Engineer: The surface this nanobody covers combines strands, rich in hydrophobic side chains, with neighboring loops. It belongs to a DUF1934 domain-containing protein from Negativicoccus succinicivorans.

Target: MKAVIITVNTLQRDENGQEESIELTTKGTYEKQGDVQILCYDESSLTGLTGTRTTLKLFPHSLVLMRDGKITQQQEFLPGTSQKSLYETPFGNVTLTMYTHELTHTLTNGEGEIELRYDVALEGVHANYNELIIRSREDGTN

Starting nanobody: EVQLVESGGGVVQPGGSLRLSCVASRIDYRLSEVAWYRQTPGNQRDWLATILRFGITLYADSVKGRFTVSRDNAKNTVYLQMNSLRPEDTALYYCRDVSPDYWGQGTLVTVSS

Predicted complex (target, then binder):
Amino acid sequence: MKAVIITVNTLQRDENGQEESIELTTKGTYEKQGDVQILCYDESSLTGLTGTRTTLKLFPHSLVLMRDGKITQQQEFLPGTSQKSLYETPFGNVTLTMYTHELTHTLTNGEGEIELRYDVALEGVHANYNELIIRSREDGTN
Amino acid sequence: EVQLVESGGGVVQPGGSLRLSCVASRIDYRLSEVAWYRQTPGNQRDWLATILRFGITLYADSVKGRFTVSRDNAKNTVYLQMNSLRPEDTALYYCRDVSPDYWGQGTLVTVSS
Repeated sequence: MKAVIITVNTLQRDENGQEESIELTTKGTYEKQGDVQILCYDESSLTGLTGTRTTLKLFPHSLVLMRDGKITQQQEFLPGTSQKSLYETPFGNVTLTMYTHELTHTLTNGEGEIELRYDVALEGVHANYNELIIRSREDGTN
Repeated sequence: EVQLVESGGGVVQPGGSLRLSCVASRIDYRLSEVAWYRQTPGNQRDWLATILRFGITLYADSVKGRFTVSRDNAKNTVYLQMNSLRPEDTALYYCRDVSPDYWGQGTLVTVSS
């Protein structure tokens, strides 16, 4: 398990064309298990998910995002496919459908980039478009 | 520590409308998932509506069709639009951040003729 500095850039665009972007830079961990590369970091107030831990499992051709805290989510992103996930909240659960446009990555030994573009739908109705860019580098701080 | 701040409460006649606002005390705290509650004296807080990530909204049956929760991300503000107000809607209204679990101080809504 290696200490890394993770920068998360998100862009969300709703059906009205309203865009929001957020950048989070935080300490996290990197680990490789076989062909799977794993990034883990805590969310913060900047993302609106304080108290949630996010784990990204990068496979050669797909990405699994897991959130664990007051919000629980597991979502697979496989380019060219739609995948459903259960989004659990204290006020009920919703089923999200996410269509993955593109997944590209250059992550090696905890350093590099993951780029993901996808659509989100609720009960078959398109809600928004999303871009996620994850950059990771070795934590060189003492 | 973050404080949530409700505003927009006041006195309104039956059948009227009010729009409540919820903001965070820190500019670097993004409101993402916010719930609205109300409370009358001597009772537990009742859940009314929630706005989740991706703009997904959930409503209690008692207010569905009359209340609408929404978010303006540019202003980092969550709203509760209350229409067709009734005297029984008179309460102290709270917003709550569900991750982490922060509450506001409440804003009073009085519906009386």

Analyst: Every structure and binding effect here comes from computation rather than experiment. Numbering runs sequentially along each chain, not by an antibody scheme.

Engineer: In the binder's CDR2, F54 lies against target M98 and V120, and its backbone hydrogen-bonds to N128. After F54L, how well is the nanobody predicted to bind?

Analyst: Probably about as well as before, so the parent sequence stays. Leucine loses the packing but keeps the backbone bond, suggesting that the ring is replaceable here.

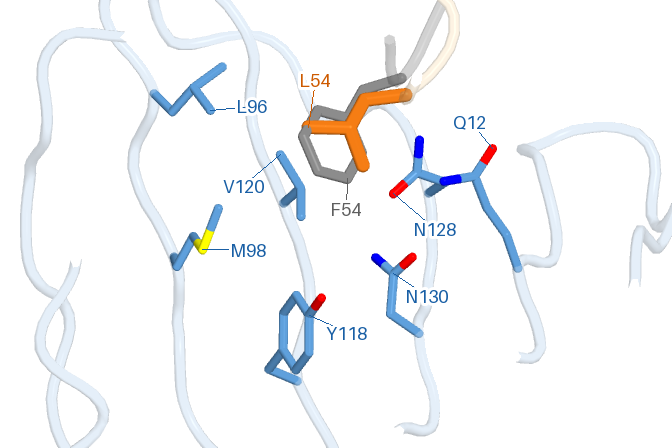
F54L near target M98, V120 and N128, with the old side chain gray, the new one orange and target residues blue. Throughout, dashed lines are the polar contacts of just the one model drawn; only those that persist from model to model count as bonds in the text.

Engineer: CDR2's I56 touches target L96 and L122. With I56S, is binding tightened or loosened?

Analyst: Loosened, by the prediction, and no reliable pose emerges. Small, polar serine presumably cannot cover those leucines as isoleucine does.

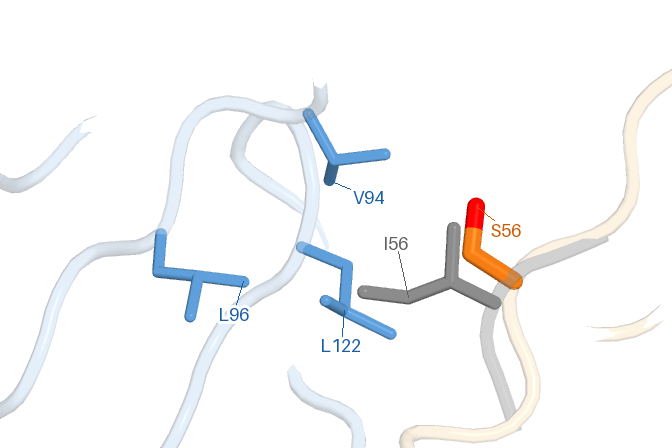
I56S beside target V94, L96 and L122.

Engineer: In CDR1, R30 forms a salt bridge with target E20, touches I22 and L46, and bonds backbone to backbone with S45. Binder E33 contacts target I71 and hydrogen-bonds to Y87. Does R30M/E33R improve complementarity?

Analyst: No, predicted binding worsens greatly, and the pose is uncertain. Losing the salt bridge or reversing the charge at 33 could be responsible, but the effects cannot be separated.

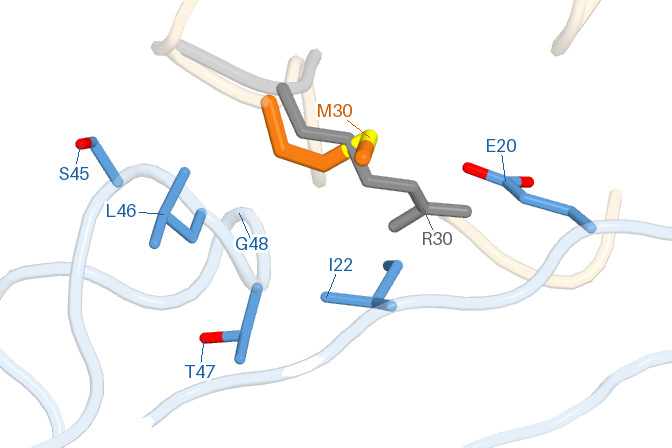
R30M laid onto the parent's pose, near target E20, I22 and L46.

Engineer: F54R puts a charge where the ring meets target M98 and V120. Is this mutant expected to bind less well than the parent sequence?

Analyst: No, about as well in the model, so F54 stays. The pose shifts, and R54's backbone bonds to target Q12 and N128. New packing elsewhere in CDR2 may offset contacts lost by the ring and CDR1.

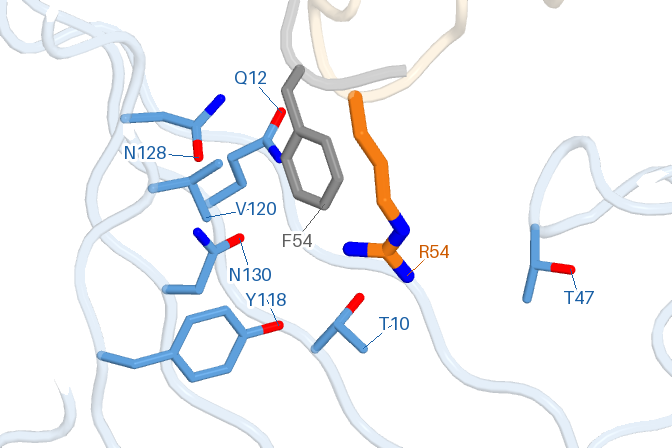
F54R near target Q12, V120 and N128.

Engineer: CDR2's L58 rests on target V94. How does the nanobody fare after L58P?

Analyst: It is predicted to bind less well, and cannot be placed with confidence. Proline has a shorter reach and no backbone amide hydrogen, so it may disturb both the contact and the binder's strand.

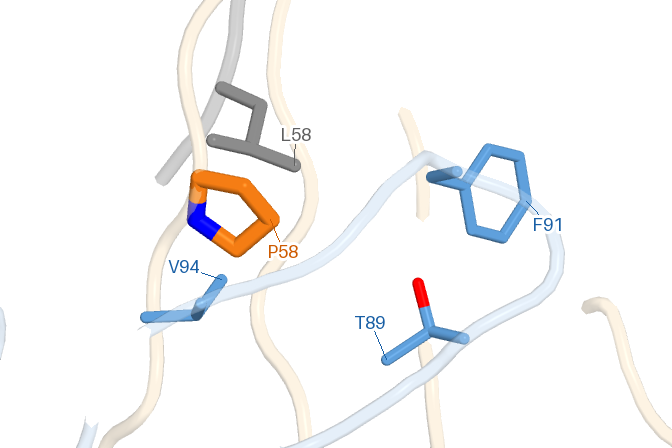
L58P beside target T89, F91 and V94.

Engineer: In CDR3, P100 sits against target T50. Does P100E tighten or loosen binding?

Analyst: It is predicted to tighten it, and this mutant becomes the parent sequence. E100 hydrogen-bonds to target S45 and T50 and lies against S45. A carboxylate plausibly suits this hydroxyl-rich loop, though contacts also change elsewhere.

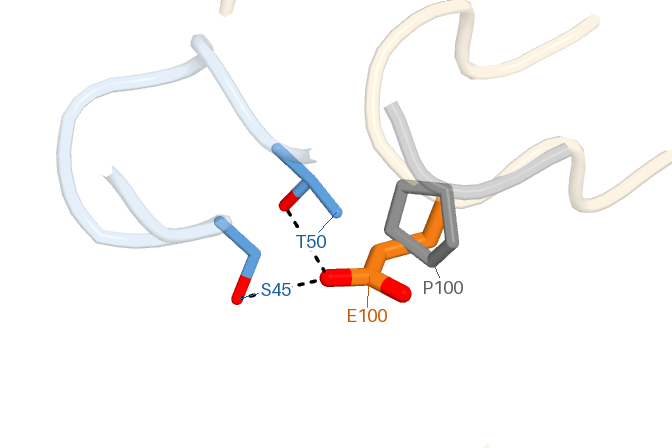
P100E near target S45 and T50, with the old binder laid onto the new pose.

Engineer: Binder F54 now touches target L96, M98, V120 and N130, still bonding to N128. Does F54S improve the fit?

Analyst: No, computed binding is far worse, with no dependable pose. Lost hydrophobic coverage may contribute, although leucine and arginine are tolerated without that packing in the starting sequence.

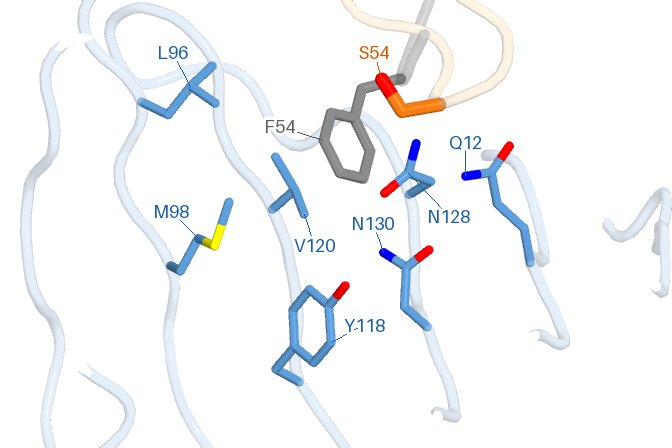
F54S among target L96, M98, V120 and N130.

Engineer: L52Q/F54T replaces that same ring along with CDR2's L52, which touches target T89. Is it predicted to bind less well than the parent sequence?

Analyst: Yes, far less well by prediction, and its placement is unresolved. Both mutations put polar groups where hydrophobic ones meet the target, so either might be costly.

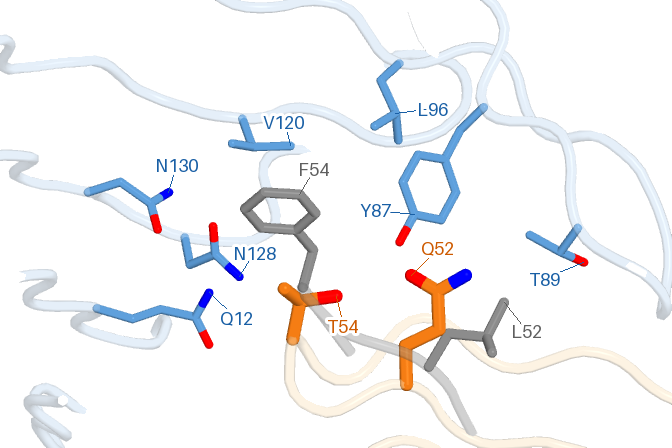
L52Q/F54T laid onto the parent's pose, near target Y87, T89, L96 and V120.

Engineer: Binder L58 currently lies against target F91 and G92. After L58F, how good is the modelled binding?

Analyst: Probably much poorer. There is no trustworthy pose to inspect, but a rigid ring may be too bulky against this turn of the target.

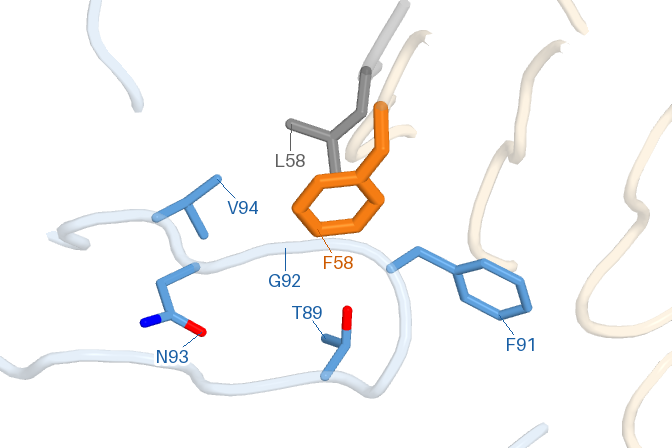
L58F beside target F91, G92 and V94.

Engineer: The binder's own T50, in CDR2, also contacts target F91. Is binding tighter or looser with T50K?

Analyst: Much looser, the model suggests, without settling on a pose. Several binder residues surround F91, probably leaving little room or water for a long, charged lysine.

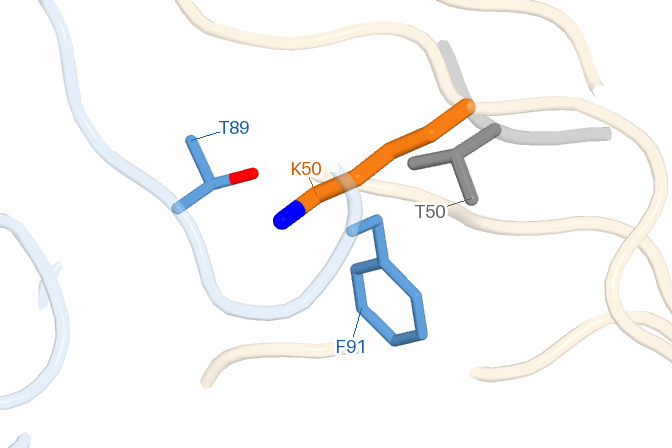
Binder T50K near target T89 and F91.

Engineer: Does F54T alone improve complementarity where the ring covers target L96, M98, V120 and N130?

Analyst: No, expected binding falls sharply, and the pose is unclear. The mutation is therefore damaging even without L52Q. Like serine, threonine may put a hydroxyl where this patch accommodates it poorly.

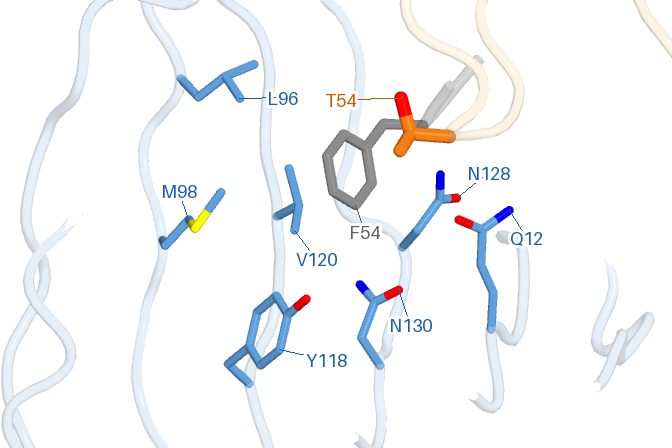
F54T among target L96, M98, V120 and N130.

Engineer: F54Y adds a hydroxyl to the ring on that same patch. How does this mutant compare with the parent sequence?

Analyst: It is predicted to bind far better and is carried forward. Y54 keeps the contacts with target L96, M98, V120 and N128, adds packing against Y87 and hydrogen-bonds to R67. Tyrosine seems to cover the patch while reaching a polar partner.

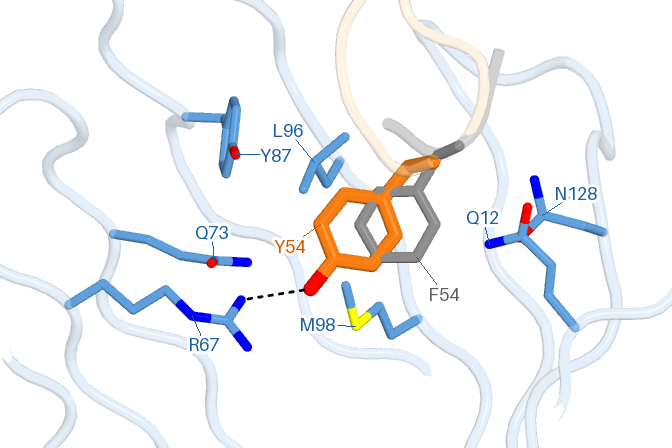
F54Y near target R67, Y87, L96 and M98.

Engineer: Next door in CDR2, G55 only grazes target L122 and N128. How well is G55A expected to bind?

Analyst: Probably about as well as before, so glycine stays. Alanine makes the same marginal contacts, and its methyl apparently adds little.

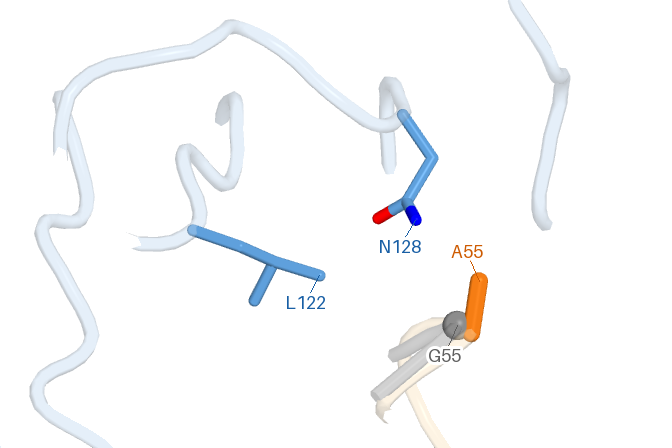
G55A beside target L122 and N128.

Engineer: In CDR1, S32 now just brushes target T47 and G48, while E33 skims G48, L49 and Y87. With S32L/E33F, is binding tightened or loosened?

Analyst: Tightened, by the look of the model, making this the parent sequence. L32 nestles against target I22, T47 and G48, and F33 against L49, K70 and F91. Larger hydrophobic side chains likely fill loosely packed space, though neither mutation can take sole credit.

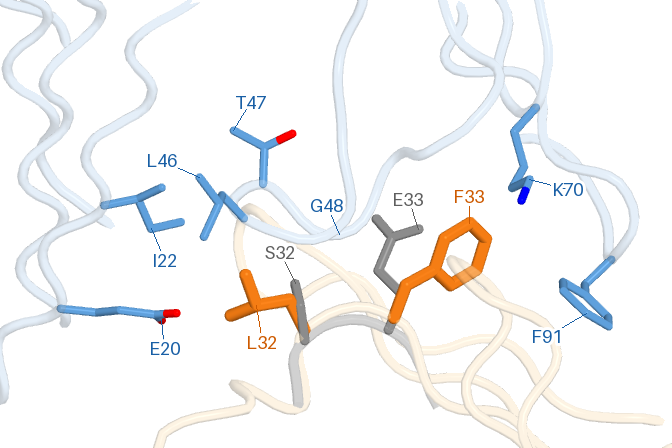
S32L/E33F near target I22, T47, G48, K70 and F91.

Engineer: Binder Y54 covers target Y87, L96, M98 and V120, and G55 lightly touches Q12, L122 and N128. Is Y54G/G55N expected to bind less well than the parent sequence?

Analyst: No, about as well by prediction, and the parent stays. G54's backbone bonds to target Q12 and N128, while N55 grazes D14 and L122. Binder R53 also loses its close approach to positively charged target R67. That might compensate, but the contacts don't really explain why losing the ring costs so little.

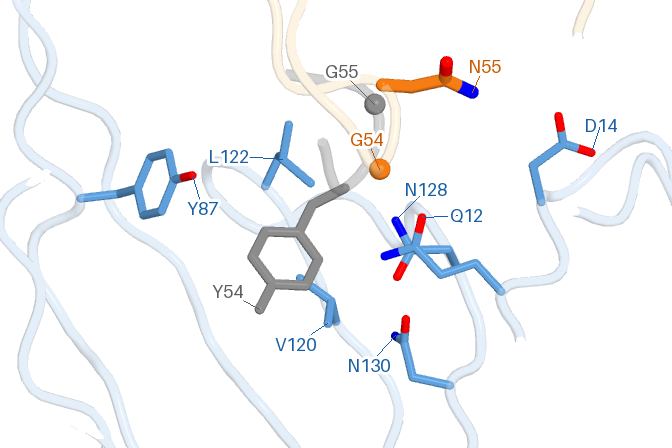
Y54G/G55N near target Q12, D14, L122 and N128.

Engineer: Binder F33 sits against target L49, K70 and F91. Does F33N improve complementarity?

Analyst: No, modelled binding worsens greatly. Asparagine hydrogen-bonds to the backbone of target G48 but gives up the ring's packing, which appears to matter more.

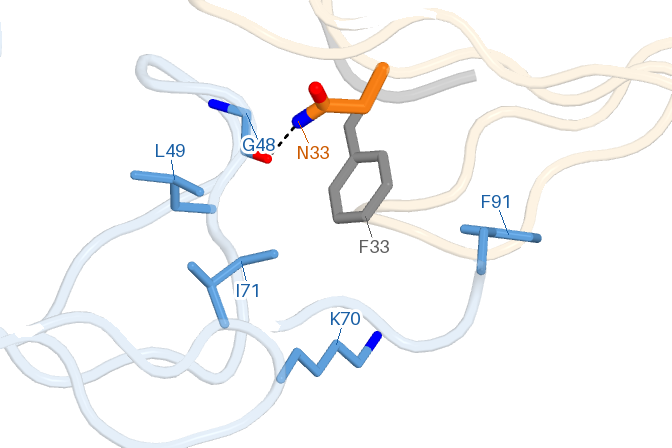
F33N near target G48, L49, K70 and F91.

Engineer: Which design comes out best overall?

Analyst: The one carrying S32L/E33F/F54Y/P100E. It is predicted to bind far better than the start, with a confidently modelled interface.

Its sequence is: EVQLVESGGGVVQPGGSLRLSCVASRIDYRLLFVAWYRQTPGNQRDWLATILRYGITLYADSVKGRFTVSRDNAKNTVYLQMNSLRPEDTALYYCRDVSEDYWGQGTLVTVSS

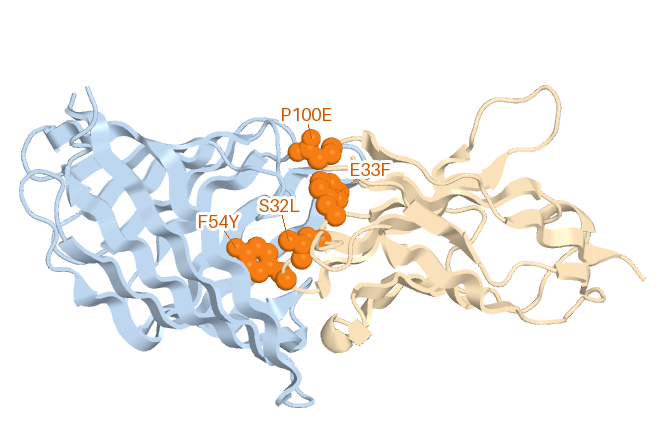
The final complex, with the target pale blue, the binder pale orange and side chains that differ from the start as orange spheres.

Engineer: What does this target want from a binder?

Analyst: The predictions favor hydrophobic coverage with well-placed polar partners. At the target's loops, that means binder L32 paired with aromatic F33, and glutamate at 100 reaching target T50. Over the strands, they favor hydrophobic I56 and tyrosine at 54. A ring at 54 is not indispensable, and every tolerated replacement keeps the backbone bond to target N128.

Around target F91, they favor keeping the binder's compact T50 and aliphatic L58. Binder R30 retains its salt bridge to target E20, though its contribution is never isolated. The predictions argue against serine or threonine at 54, serine at 56, asparagine at 33, lysine at 50, proline or phenylalanine at 58, and the R30M/E33R pair.